The target is a phasin family protein from Cellvibrionaceae: MFDQITEQFQRTLKPVSDLATINAQVTEQLLQQQTNLFTGMMNDGVNFAKNVSEQKDMGAILEAQKSYAEGVQEKLVATTKDAYAVMTQAQEKVGEVLKTAFAEAKENAAEVTAKATKAATKAAAAK

The starting design is a 65-residue minibinder: LFKIFRKFIRKNAEFYRELLEFLREVQSGKGLSAEEIEEKALAFLEKQQESFEEFMAELEELESQ

The site is helical and stretches over target residues Q8 to M41 and L76 to N108. It mixes hydrophobic side chains, such as L13, V16, L30, M87 and L98, with polar ones, such as N23, T27 and Q91. Every structure here is computed, and every effect on binding is a judgment of the modelled interface, not a measurement.

## Round 1: position 45

What happens when the starting binder takes the swap L45→A?

Prediction: The swap is predicted to improve binding, and this design becomes the running best. The starting design cannot be placed reliably on the target, but this one settles with A45 against target L19 and L98. Alanine's small methyl group may let the helices approach where leucine holds them apart.

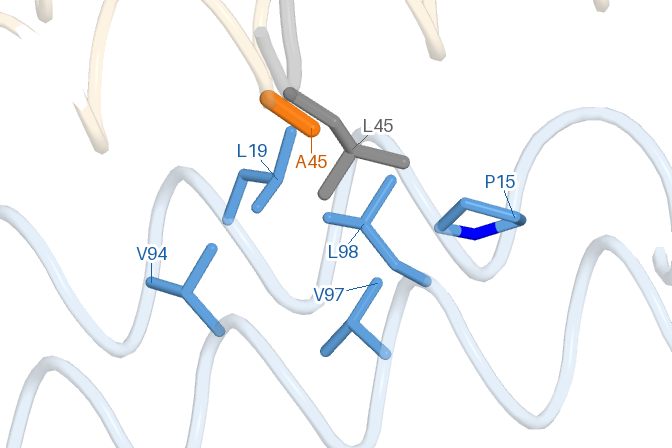
L45→A near target L19, V94 and L98, with the old side chain gray, the new one orange and target residues blue. Only one of the repeated predictions is pictured each time, with dashes for its possible hydrogen bonds; the description keeps to bonds found in a majority of the models.

## Round 2: positions 45 and 52

How does the binder fare with A45→Y and F52→N?

Prediction: The pair is predicted to impair binding severely and is dropped. Beforehand, A45 meets target L19 and L98, while F52 lies against target M87, A90 and Q91. Afterward, the binder has no dependable placement. Tyrosine may crowd the spot that alanine fits, though the two swaps are not tested separately.

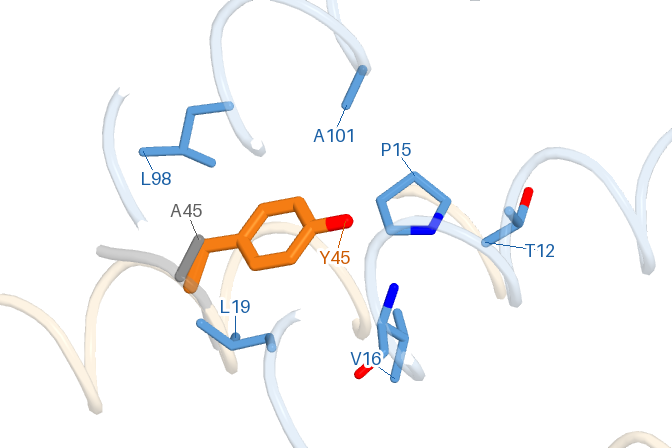
A45→Y among target P15, V16, L19 and L98.

## Round 3: position 63

What does E63→L do?

Prediction: Binding is predicted to improve, so L63 stays. Glutamate only grazes target T80 and K81, whereas leucine rests against both, probably using threonine's methyl group and lysine's hydrocarbon stem. Elsewhere, binder Q49 gains a backbone hydrogen bond to target Q91 and binder M56 reaches target T88, while binder F5 loses target Q34.

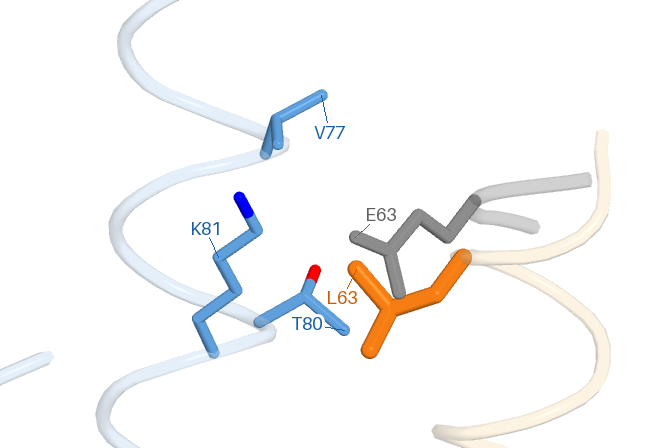
E63→L beside target V77, T80 and K81.

## Round 4: positions 34 and 42

What comes of pairing A34→K with L42→I?

Prediction: Together they are predicted to improve binding, and both are carried forward. A34 hardly reaches target T12, but the longer lysine lies against it and hydrogen-bonds to target N108. I42 keeps leucine's contact with target F102 and adds L98 and A101, suggesting a snugger hydrophobic fit. Either swap, or both, could supply the gain.

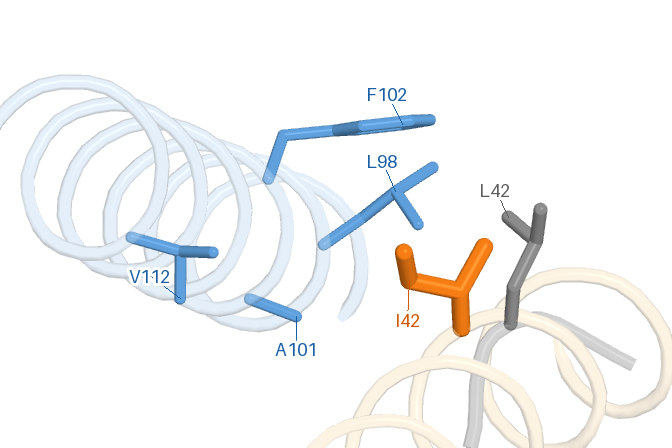
L42→I near target L98, A101 and F102.

## Round 5: positions 5 and 19

How do F5→W and L19→Y affect the binder?

Prediction: They are predicted to impair binding sharply, and neither is kept. Like F5, W5 touches target L30 and Q34, but it trades target A83 for Q33, L37 and T79. Y19 keeps target V16 and A20 while exchanging target L19 for S17. Between the swaps, binder I9 loses target L30, and binder N12 loses its backbone hydrogen bond to target N23. The larger rings may be levering the first helix out of position.

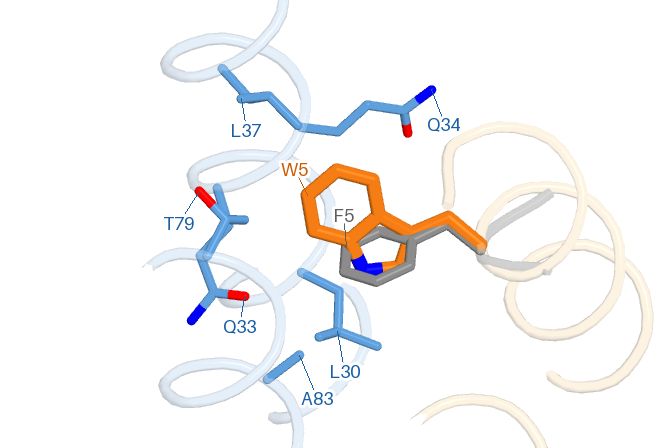
F5→W among target L30, Q33, Q34, L37, T79 and A83.

## Round 6: positions 42 and 52

What follows from I42→V and F52→Y?

Prediction: Predicted binding is about the same, so the running best stands. Valine, branched like isoleucine, retains target L98, A101 and F102. Tyrosine keeps phenylalanine's contacts with target M87, A90 and V94, replacing I22 and Q91 with V26. Both swaps are conservative, which may explain the even result.

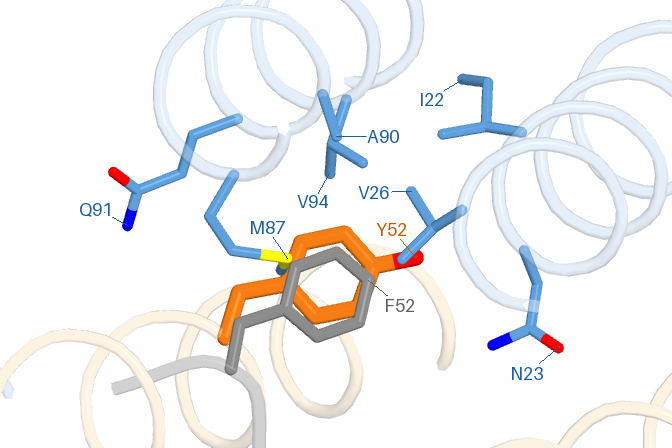
F52→Y near target V26, M87, A90, Q91 and V94.

## Round 7: position 19

Does the binder swap L19→I make a difference?

Prediction: It is predicted to leave binding essentially unchanged and is not adopted. Either side chain touches target V16, L19 and A20. This hydrophobic patch seems indifferent to where a side chain of this size branches.

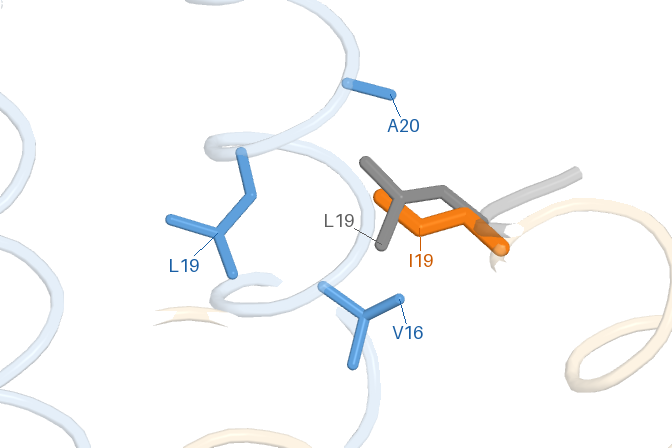
Binder L19→I beside target V16, L19 and A20.

## Round 8: positions 15 and 34

What about F15→V with K34→R?

Prediction: This combination is predicted to impair binding and is set aside. Binder position 15 only brushes target N23 with either residue. Arginine stays against target T12 but loses lysine's contact and hydrogen bond with target N108. Binder L19 also parts from target V16, and binder E46 from target L98. These losses could account for the decline, but neither swap can be singled out.

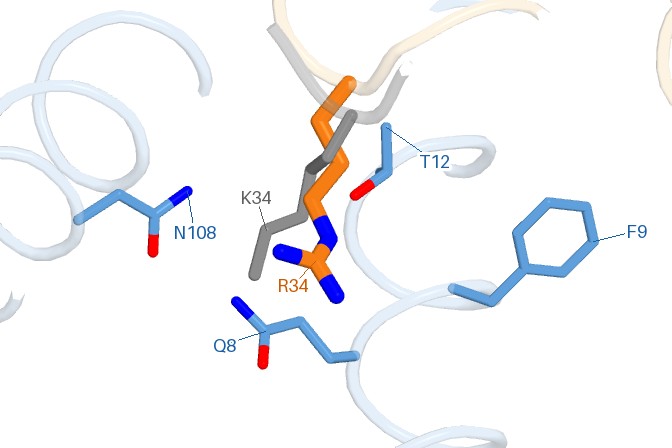
K34→R near target Q8, F9, T12 and N108.

## Round 9: position 12

How does the interface respond to N12→R?

Prediction: Binding is predicted to hold roughly steady, and N12 remains. Asparagine hydrogen-bonds to target N23 and T27. Arginine gives up T27 but preserves the backbone and side-chain bonds to N23, so a longer polar residue can apparently do much the same job.

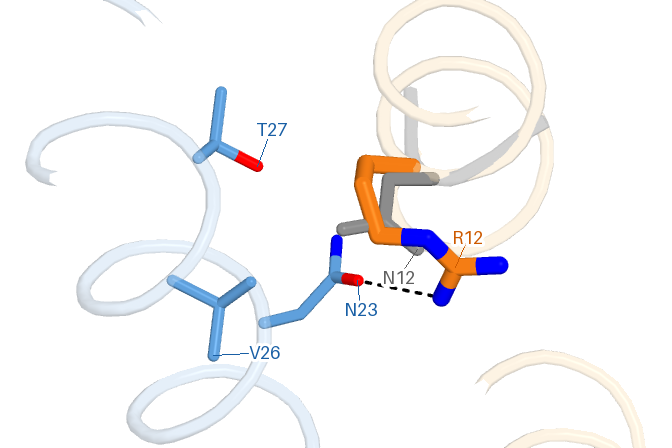
N12→R beside target N23, V26 and T27.

## Round 10: position 55

What is the effect of F55→T?

Prediction: This single swap is predicted to impair binding greatly, so F55 stays. Its ring spans target L30 and M87, linking two stretches of the site, while threonine reaches only M87. The loss of that hydrophobic bridge is the likely cause, and new contacts from binder L1 and F5 do not compensate.

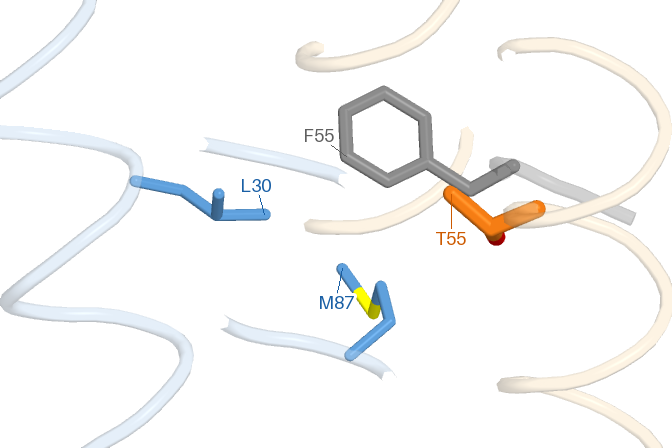
F55→T with target L30 and M87.

## Round 11: positions 1 and 12

Where do L1→S and N12→V leave the design?

Prediction: The swaps are predicted to impair binding heavily and are discarded. In the running best, L1 leans on target L76 and T79, and N12 hydrogen-bonds to target N23 and T27. The variant has no trustworthy docked position. Serine offers little hydrophobic surface and valine's side chain cannot hydrogen-bond, so either might be responsible.

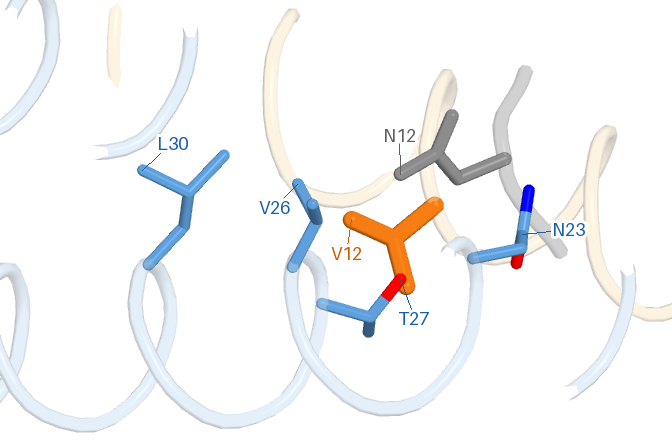
N12→V laid onto the earlier design's pose, near target N23, V26, T27 and L30.

## Round 12: position 49

What changes with Q49→E?

Prediction: Little change in binding is predicted, and Q49 is retained. Glutamate still touches target V94 but lacks glutamine's packing and backbone hydrogen bond with target Q91. Those contacts may be dispensable, or offset by a new bond from binder N12 to the backbone of target N23.

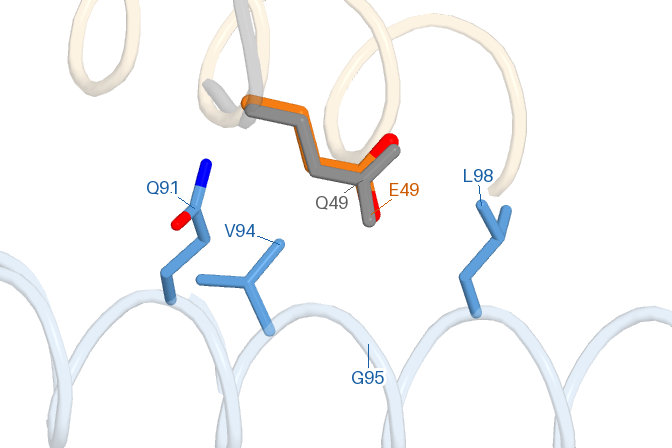
Q49→E near target Q91, V94, G95 and L98.

## Round 13: position 23

How does L23→Y play out?

Prediction: The swap is predicted to have little effect on binding, leaving the running best in place. Leucine touches target L13 and V16, tyrosine only L13. Binder I9 and K34 shed contacts too, so the contacts alone do not explain the level outcome.

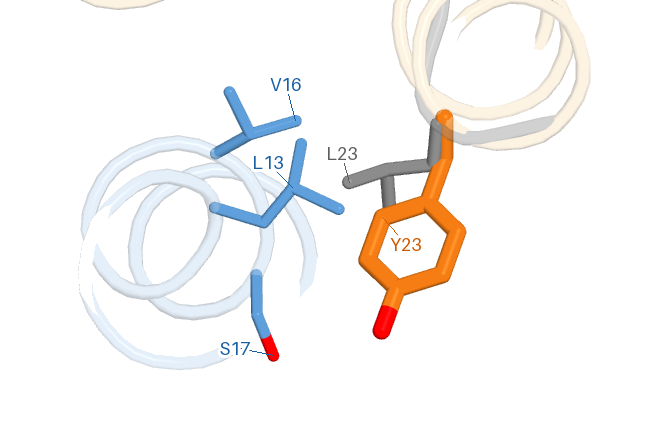
L23→Y beside target L13, V16 and S17.

## Round 14: positions 5 and 52

What do F5→M and F52→N do together?

Prediction: They are predicted to improve binding, and both join the running best. Flexible methionine keeps target L30 and Q34 while releasing A83. N52 gives up the ring's contacts with target I22, A90 and V94, but stays against M87 and Q91 and adds a hydrogen bond to Q91. That pairing of amides may repay the lost packing, though the credit cannot be divided. Elsewhere, binder Y16 gains target A24, and binder N12 loses its side-chain bond to target N23.

F52→N also appears in round 2, which points toward A45→Y as the trouble there, although the surrounding sequence differs.

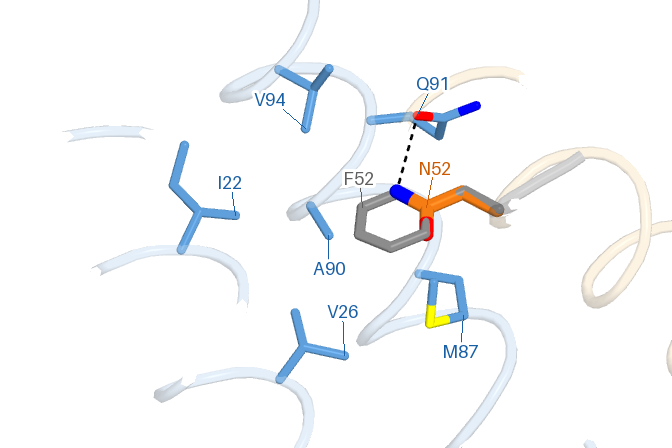
F52→N among target I22, M87, A90, Q91 and V94.

## Round 15: positions 26 and 38

What results from V26→W and E38→K?

Prediction: The two are predicted to impair binding and are left behind. Tryptophan keeps valine's contact with target L13 and adds F9. Lysine removes a close approach of negative charges between binder E38 and target E104, but loses target A105 and only skims A101. Binder I42 also loses target A101, and binder E46 loses target L98. Poorer packing may outweigh the charge relief, with either swap as its source.

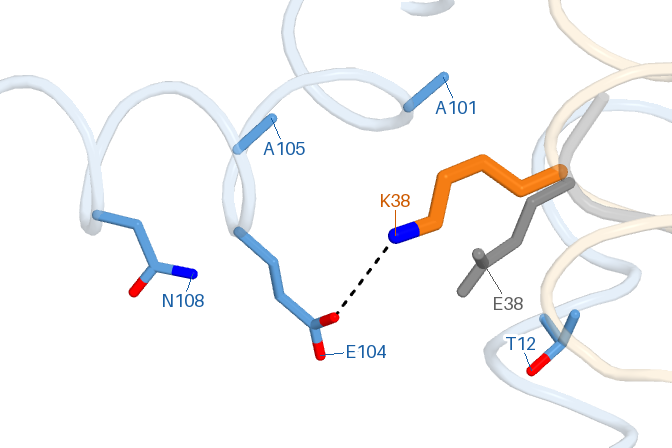
E38→K near target A101, E104 and A105.

## Round 16: positions 34 and 37

How does K34→R fare alongside I37→L?

Prediction: Binding is predicted to stay about level, and neither swap is taken up. K34 now rests against target Q8 and T12. Arginine leaves T12, hydrogen-bonds to target Q8 and N108, and forms a salt bridge with target E111. L37 keeps isoleucine's contact with target F9 but also leaves T12. The new polar bonds, which compete with water, may merely balance the lost packing.

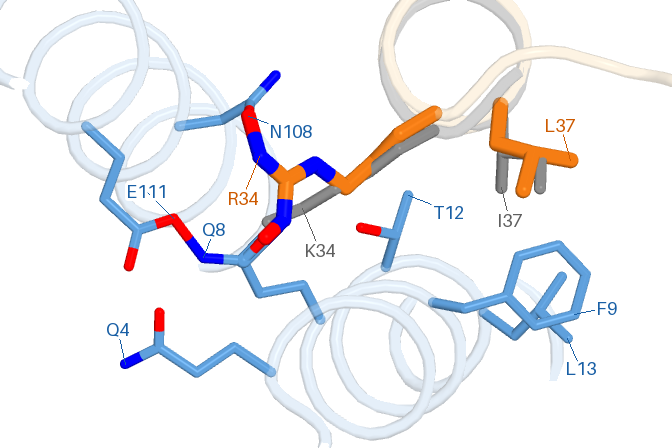
K34→R and I37→L near target Q8, F9, T12, N108 and E111.

## Round 17: position 37

What does the swap I37→F bring?

Prediction: It is predicted to impair binding, so I37 stays. Isoleucine sits against target F9 and T12. Phenylalanine keeps T12 but abandons F9 for target L13 and V16. Binder F22, L23 and V26 already cover that patch, so the ring may crowd them.

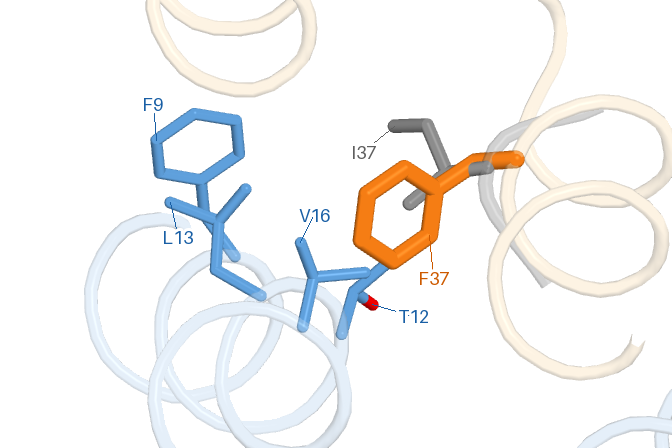
I37→F among target F9, T12, L13 and V16.

## The overall best

The best design comes from round 14: LFKIMRKFIRKNAEFYRELLEFLREVQSGKGLSKEEIEEKAIAFAEKQQESNEEFMAELEELLSQ

It carries F5→M, A34→K, L42→I, L45→A, F52→N and E63→L. Its interface is modelled with confidence, and it is predicted to bind far better than the start.

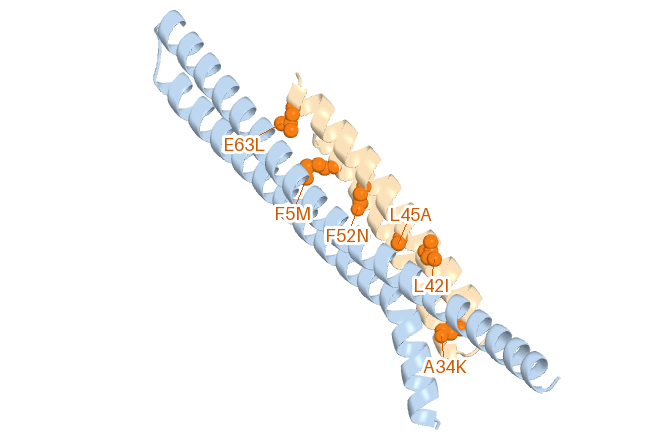
The whole final complex, with the target pale blue, the binder pale orange and side chains that differ from the start as orange spheres.

## What this target wants

The predictions favor hydrophobic side chains sized to their places along two binder helices. Single swaps give the clearest evidence: a small residue at binder position 45 against target L98, a large hydrophobic one at 55 bridging target L30 and M87, and leucine over glutamate at 63 beside target T80 and K81. Medium aliphatic residues suit binder position 19, near target L19 and A20, position 37, near target F9, and position 42, near target A101 and F102.

They also favor polar residues opposite the target's amides, though this evidence comes largely from paired swaps. Asparagine or arginine serves at binder position 12, facing target N23. Asparagine at 52, facing target Q91, does well alongside methionine at 5, as does lysine at 34 alongside isoleucine at 42.

The predictions argue against trimming binder F55 to threonine or putting phenylalanine at 37. Less directly, they warn against tyrosine at 45 and against the pairs W5 with Y19, S1 with V12, V15 with R34, and W26 with K38. A larger side chain can touch more of this target and still lower predicted binding, so check what its neighbors lose.